User: The surface in question is a patch of helix and neighbouring loops on a peroxiredoxin from Limnochorda pilosa, mostly greasy and small polar side chains with a few charges at the rim. A nanobody covers it. The sequences are as follows.

Target: MDDAPKLSVVLLSPELSKLHAGALMASVAASSGMTVNVFASMGALGQFRRQVVEERRFVVDEVGRELLAKDVPLFHRMLADARDLGDLHVYGCAMAADLMGWRDEDFLDLVEDVIGVAAFFGKSEGAQVITI

Starting nanobody: QVQLVETGGGLVQPGGSLKLSCAASGSISSLDLVGWYRQAPGKQRELVATMLSGGITRSEDSVKGRFTISRDNAKNTVYLQMNSLKPEDTAVYYCNALAGGLYVEHYWGQGTQVTVSS

Predicted complex (target, then binder):
């Protein structure tokens, strides 16, 4: 889609409830035909590590605990489905990964690449931007 | 729960037309999105056309101007009018409905085959 509307979602918080809200908005946007770029940085990036997800080491508040109790699909499954069905891409922040010593293989396959802020600005040209 | 059943697929010559129908067992007027996807052999399922609850439609560039999504809420049915069909449109076409809520849930039909060939 040459001039499809664009949404960029910047995820900063590791809180499961915030990751869930971001994934929900990104997934609906992609299903509506938008191009969606998700940029996970800071504490949020740490939640995209395979071991964290497999061991369910999530950061939860009251809403996050309720999400886990209801056993619904979480942020990583919603984003992966949206990527498979639409024009959605997930990127990790290179600065955050370097700061924490996280390597590319630590992250879920969902994380397409680890990039810097300048590269993300390029991908976000003309996009609505949401930061969570 | 929403059940979706596609009909209207078939074999058609290049340049021909088909109209796909998707009958829903639940109300489609309460869904966030309805749409059509297609999957050609060996490829990922791709969005073809979608309709937002407000009636705004979007189509994938390769079908824009040729395919039109519409719906009839009274008949609880979604349509895909396909004109000027090309061999590359050959695929299984799936009706899709998206219900928003606690999480994103897609409902799918079983698919209908469209084959564009001499």
């Amino acid at each position: 889609m040459d001039d499809a509307p664009k949404l960029s979602v910047v995820l900063l918080s590791p809180e499961l409830s915030k990751l869930h809200a971001g994934a929900l908005m990104a997934s609906v946007a992609a299903s509506s035909g938008m191009t969606v770029n998700v940029f996970a940085s800071m504490g949020a990036l740490g939640q995209f590590r395979r071991q964290v997800v497999e061991e369910r080491r999530f950061v939860v508040d009251e809403v996050g605990r309720e999400l886990l109790a209801k056993d619904v699909p979480l942020f990583h499954r919603m984003l992966a489905d949206a990527r498979d069905l639409g024009d959605l891409h997930v990127y990790g922040c290179a600065m955050a990964a370097d700061l924490m010593g996280w390597r590319d293989e630590d992250f879920l396959d969902l994380v397409e690449d680890v990039i810097g802020v300048a590269a993300f600005f390029g991908k976000s040209e003309g996009a609505q931007v949401i930061t969570i | 729960q929403v059940q979706l059943v596609e009909t209207g697929g078939g074999l058609v010559q290049p340049g021909g037309s088909l109209k796909l129908s998707c009958a829903a067992s639940g109300s489609i007027s309460s869904l966030d999105l309805v749409g059509w996807y297609r999957q050609a052999p060996g490829k990922q399922r791709e969005l073809v056309a979608t309709m937002l609850s407000g009636g705004i439609t979007r189509s994938e560039d390769s079908v824009k101007g040729r395919f039109t999504i519409s719906r009839d809420n009274a008949k609880n049915t979604v349509y895909l009018q396909m004109n000027s069909l090309k061999p590359e449109d050959t695929a299984v076409y799936y009706c899709n409905a998206l219900a928003g809520g606690l999480y994103v849930e897609h409902y799918w039909g079983q698919g209908t085959q469209v084959t564009v060939s001499s």

What holds the two together?

Model: Three stretches of target matter: a helix from H20 to S32, with G33 just beyond; the segment K70, V72 and P73, leading to M78 and L85; and the chain start at M1 and D2. On the binder, CDR1's L33 rests on S31 and S32, and CDR2's T50 on S32. R58 hydrogen-bonds to the backbone of S32, and framework D61 to the backbone of M1 and D2. CDR3 does the most: L102 lies against L67, K70 and V72, Y103 against V72 and P73, V104 among L24, S27 and M78, and H106 on L85, alongside framework Y37 and W108. All of this is modelled, and every verdict on binding below comes from a computed score of the interface, not from an experiment.

User: Start with CDR1. Is binding better after L33F, or not?

Model: Not. It's predicted to be far worse. L33 sits on S31 and S32; with F33 the model no longer places the binder with confidence. The larger aromatic ring is probably too big for this spot. The starting design remains the incumbent.

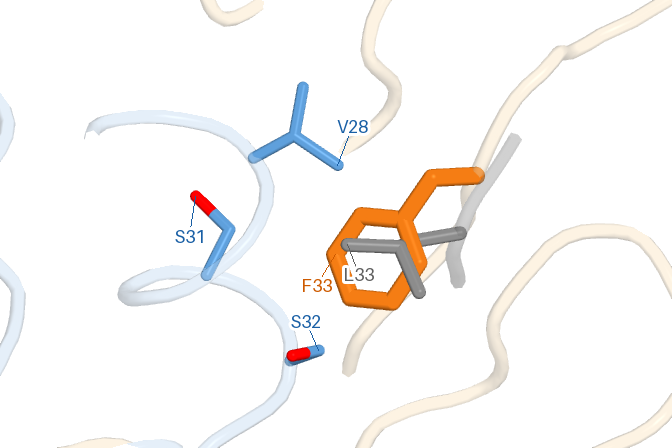
L33F, with the old side chain in gray, the new one in orange and target residues V28, S31 and S32 in blue. Here and below, any dashes link polar atoms that lie close in one sampled model; the text follows the consensus of the predictions, so the two can differ.

User: Would you kindly tell me whether the T50Q variant, in CDR2, is a gain or a loss for binding, in your view?

Model: Seemingly a loss, and a large one by prediction. T50 is a small side chain resting on S32. Q50 leaves no trustworthy placement, perhaps because glutamine is longer than the space allows. The incumbent is unchanged.

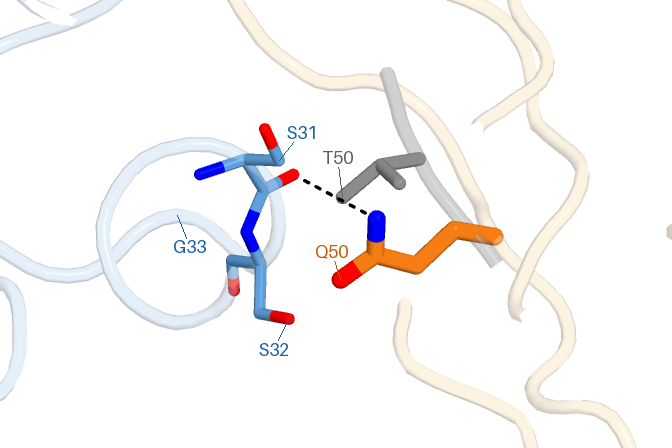
T50Q beside target residues S31, S32 and G33.

User: Does the binder bind the target better with L98I, at the start of CDR3?

Model: No, about the same, as predicted. L98 only grazes S31, and so does I98. The two side chains are alike in size and greasiness, which likely explains the tie, even though Y103 picks up a contact with M78. The mutation is not kept.

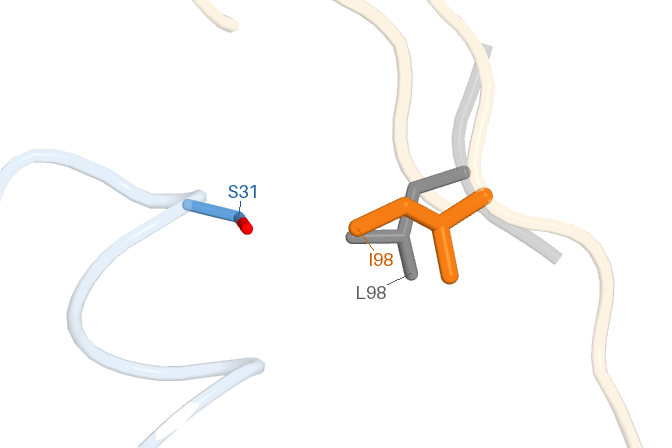
L98I near target residue S31.

User: What verdict would you give A99R for binding the target?

Model: Favourable; predicted binding goes up. Neither A99 nor R99 makes a lasting contact with the target, so the contacts don't explain the gain. R99 is carried forward in the new incumbent.

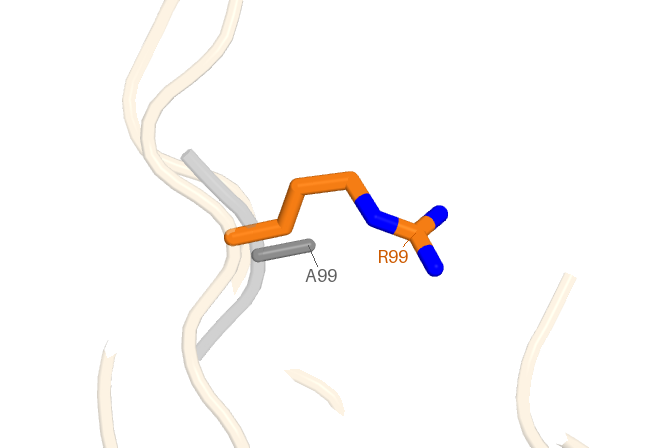
A99R, with no target residue close enough to be drawn.

User: What does the triple mutation D32E, V104F and H106Y do to binding?

Model: It weakens predicted binding, severely. On paper there are gains: E32 reaches V28, and Y106 keeps L85 while adding a hydrogen bond to S31. F104, however, holds L24 and S27 but trades V104's contact with M78 for one with V28. The three changes came together, so the blame can't be assigned. The incumbent stands.

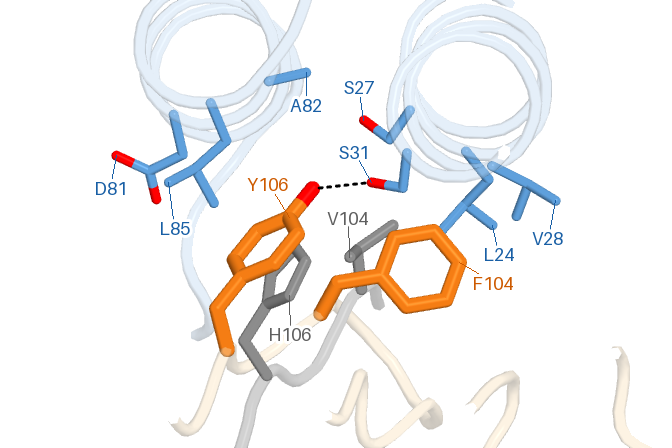
V104F and H106Y among target residues L24, S27, V28, S31, D81, A82 and L85.

User: Is binding better after V34I in CDR1, or not?

Model: Not better; the prediction is essentially unchanged. Position 34 has no steady contact with the target before or after, and isoleucine is only slightly larger than valine and just as greasy. The incumbent keeps V34.

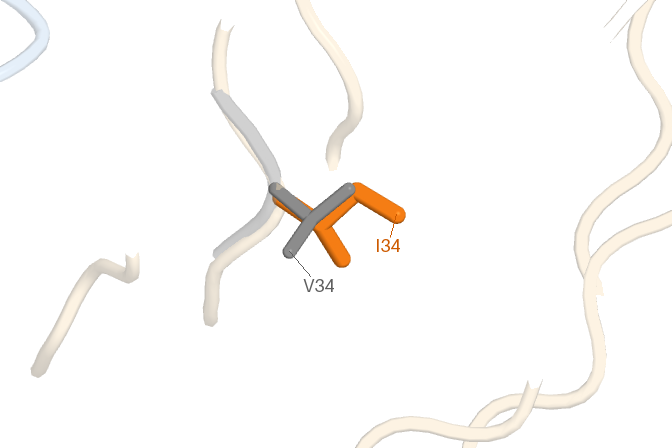
V34I, with no target residue close enough to be drawn.

User: Would you kindly tell me whether the L31F variant is a gain or a loss for binding, in your view?

Model: Seemingly a gain, according to the prediction. As at position 99, the side chain has no steady target contact in either form, so the interface offers no reason. F31 joins R99 in the new incumbent.

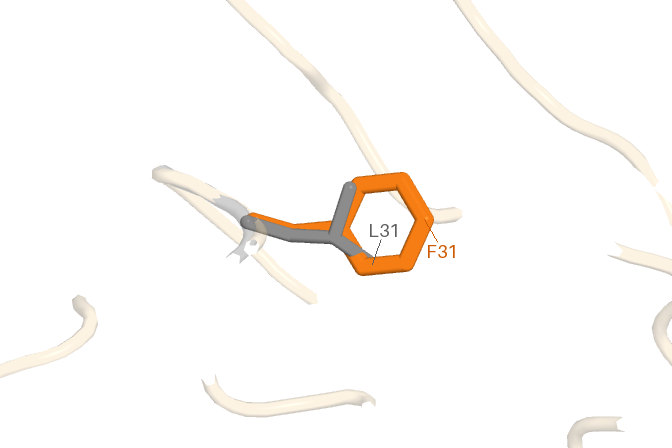
L31F, with no target residue close enough to be drawn.

User: Does the binder bind the target better with G100Y, G101A and V104I together in CDR3?

Model: No, worse, by prediction. Y100 gains real contact with L24 and V28, where G100 only brushed L24, and A101 changes little. But I104 keeps only S27, losing the L24 and M78 contacts of V104. That loss may outweigh the new tyrosine's contacts, though the trio can't be untangled. The incumbent stays.

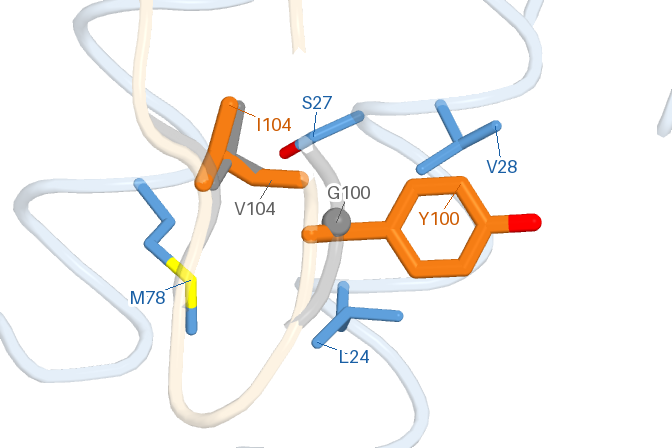
V104I and G100Y with target residues L24, S27, V28 and M78.

User: What verdict would you give L102S for binding the target?

Model: Unfavourable; predicted binding goes down. The binder's backbone at 102 still hydrogen-bonds to H20, but the small, polar serine gives up the leucine's contacts with K70 and V72. Losing that greasy contact is the likely cost. L102 stays in the incumbent.

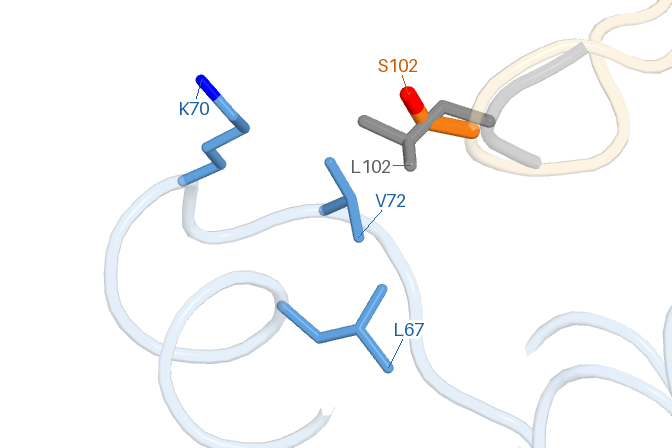
L102S beside target residues L67, K70 and V72.

User: What does G101Y do to binding?

Model: Nothing notable; predicted binding holds steady. G101 sits at the edge of L24's reach, and Y101 comes no closer. The big side chain seems to be tolerated without finding anything to hold. The incumbent keeps G101.

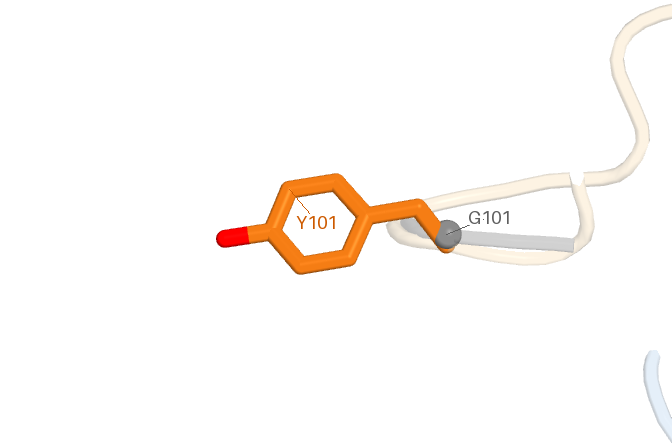
G101Y, with no target residue close enough to be drawn.

User: Is binding better after L52F, R99A and V104F together, or not?

Model: Not. It's predicted to be far worse, with no reliable placement for the binder. L52 had only a marginal touch on S32, V104 had its contacts with L24, S27 and M78, and R99A undoes a mutation that had scored well. With no dependable pose, the contacts can't say which change did the damage. The incumbent stands.

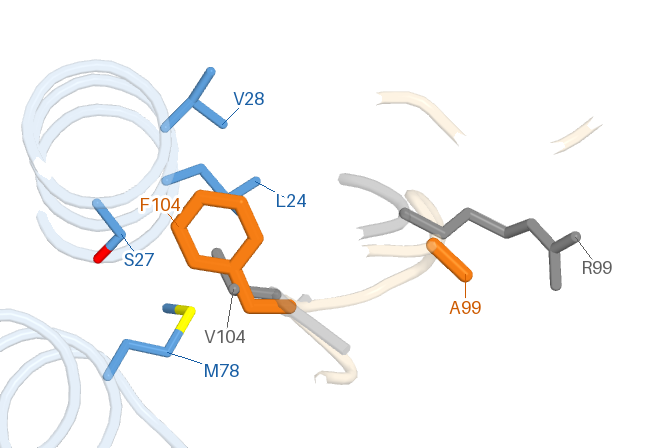
V104F and R99A with target residues L24, S27, V28 and M78.

User: Would you kindly tell me whether the variant with V34I, G54N and G100A is a gain or a loss for binding, in your view?

Model: Seemingly a gain, as computed. Positions 34 and 54 have no steady target contact in either form; A100 adds a faint touch on V28 to the one on L24. That is too little to explain the result. V34I alone was flat earlier, but none of the three can be singled out here. All three enter the new incumbent, with R99 and F31.

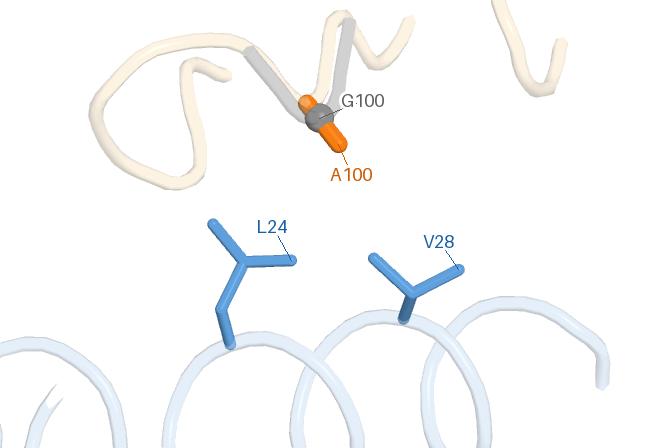
G100A near target residues L24 and V28.

User: Does the binder bind the target better with V104F alone?

Model: No, far worse in the prediction. F104 still meets L24 and S27 but loses M78, and R58 drops a hydrogen bond to S32. The likely reason is size: phenylalanine is much bulkier than valine, in a spot that valine fits. This design isolates the mutation, so it also casts suspicion on V104F in the earlier combinations. V104 stays in the incumbent.

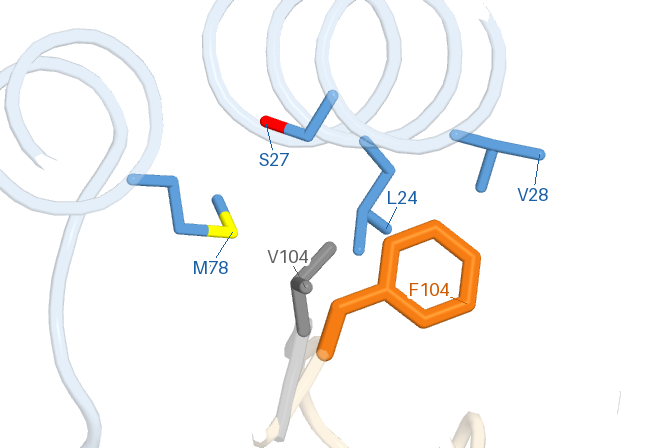
V104F among target residues L24, S27, V28 and M78.

User: What verdict would you give L33K, R58L and Y103L, made together, for binding the target?

Model: Unfavourable; predicted binding drops steeply, and the pose can't be trusted. In the incumbent, L33 rests on S31 and S32, R58 lies against P5 and G33 and hydrogen-bonds to S32, and Y103 covers V72 and P73. Putting a charge at 33 while removing polar groups at 58 and 103 probably suits none of these spots, but the shares are unknown. The incumbent holds.

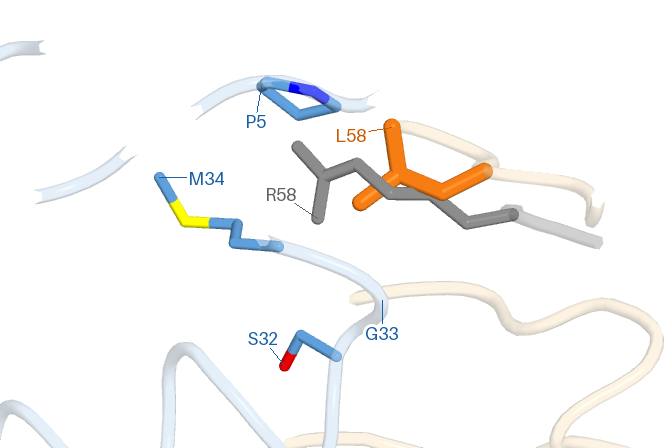
R58L beside target residues P5, S32, G33 and M34.

User: What does the combination of R58H, Y103R and V104F do to binding?

Model: It weakens predicted binding, by a wide margin. H58 touches S32 and G33 but makes no hydrogen bond. R103 keeps V72, loses P73 and hydrogen-bonds to the backbone of K70. F104 here keeps all of V104's contacts, while L102 loses its backbone bond to H20. Since V104F alone was just as unwelcome, its bulk may be much of the problem. The incumbent remains.

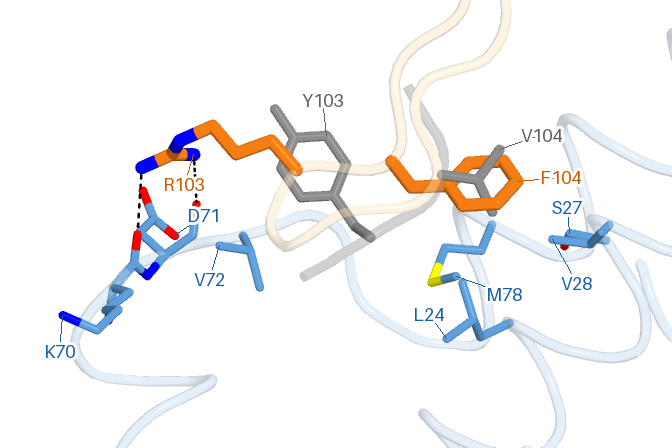
V104F and Y103R with target residues L24, S27, V28, K70, D71, V72 and M78.

User: Is binding better after H106I, or not?

Model: Not. It's predicted to be far worse, although I106 keeps L85 and adds D81. More contact is not better contact: isoleucine lacks histidine's polar, aromatic ring, and a greasy side chain is a poor partner for the acidic D81. H106 stays.

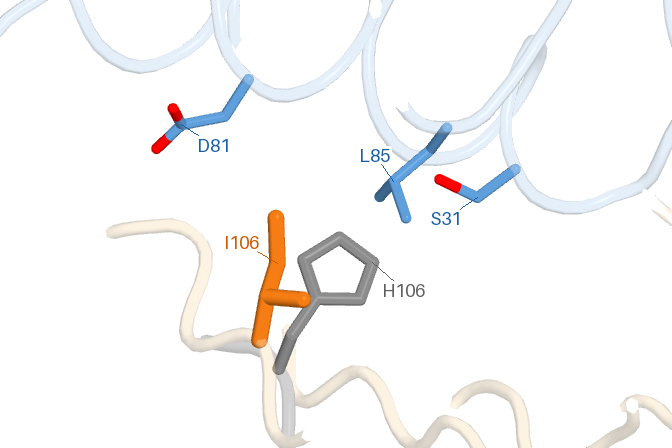
H106I near target residues S31, D81 and L85.

User: Would you kindly tell me whether the L98Y variant is a gain or a loss for binding, in your view?

Model: Seemingly a loss, and a heavy one by prediction. Y98 gains hydrogen bonds to the backbone of S27 and V28 and lies on V28 and S31. Yet V104 loses L24 and S27, and R58 loses a hydrogen bond to S32. The bulky tyrosine probably crowds V104 out. The incumbent keeps L98.

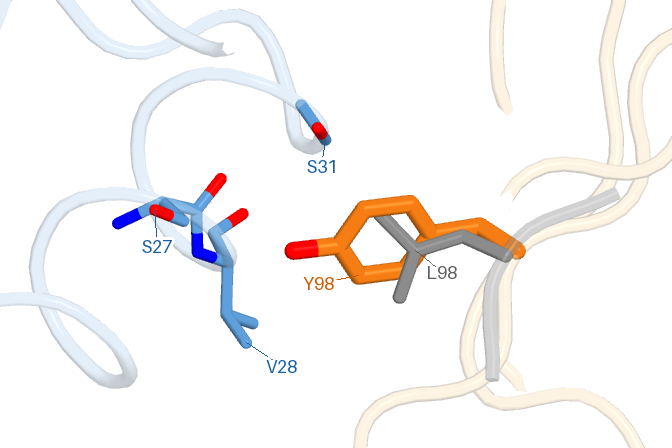
L98Y with target residues S27, V28 and S31.

User: Does the binder bind the target better with R58Y?

Model: No, about the same, as modelled. Y58 gives up R58's hydrogen bonds to S32 and its contact with P5, but lies on S32 and G33. The aromatic surface may make up for the lost polar bonds. R58 stays in the incumbent.

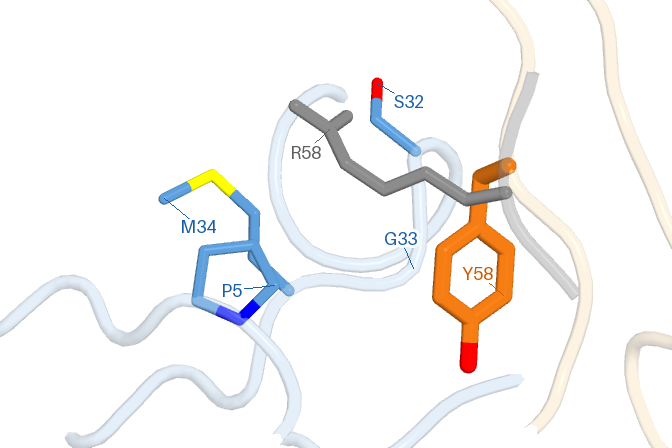
R58Y beside target residues P5, S32, G33 and M34.

User: Which design is best overall, and what does it contain?

Model: The one carrying L31F, V34I, G54N, A99R and G100A, predicted to be far better than the start, with a confidently modelled interface.

Best design: QVQLVETGGGLVQPGGSLKLSCAASGSISSFDLIGWYRQAPGKQRELVATMLSNGITRSEDSVKGRFTISRDNAKNTVYLQMNSLKPEDTAVYYCNALRAGLYVEHYWGQGTQVTVSS

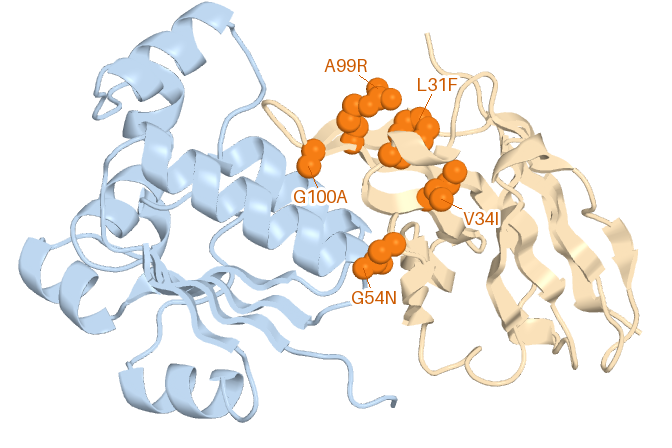
The whole complex, target in pale blue and binder in pale orange, with the side chains that differ from the start as orange spheres.

User: So what does this target want from a binder?

Model: The predictions favor a snug, mostly greasy CDR3. Position 104 carries the most consistent lesson: keep valine against L24, S27 and M78, since phenylalanine fails alone and every combination that enlarges this residue also scores worse. At 102, a greasy side chain such as leucine suits K70 and V72. At 106, histidine over L85 is favored over isoleucine; tyrosine was only seen in company. At 98, leucine or isoleucine will do, but tyrosine costs V104 its place.

Around S31 and S32, the predictions favor leucine at 33 and a compact threonine at 50, with phenylalanine and glutamine respectively to be avoided. Position 58 is more forgiving, as arginine and tyrosine score alike. Y103 covers V72 and P73, but its replacements came only in combinations, so its own worth is unsettled. D61 bonds to the backbone of M1 yet sits close to the like-charged D2, and no substitute there has been examined.

The favorable mutations lie at positions with little or no direct contact, for reasons the contacts don't show. The advice the predictions support is to leave the well-fitted contact residues alone, avoid adding bulk beside V104, and look for gains around the edge.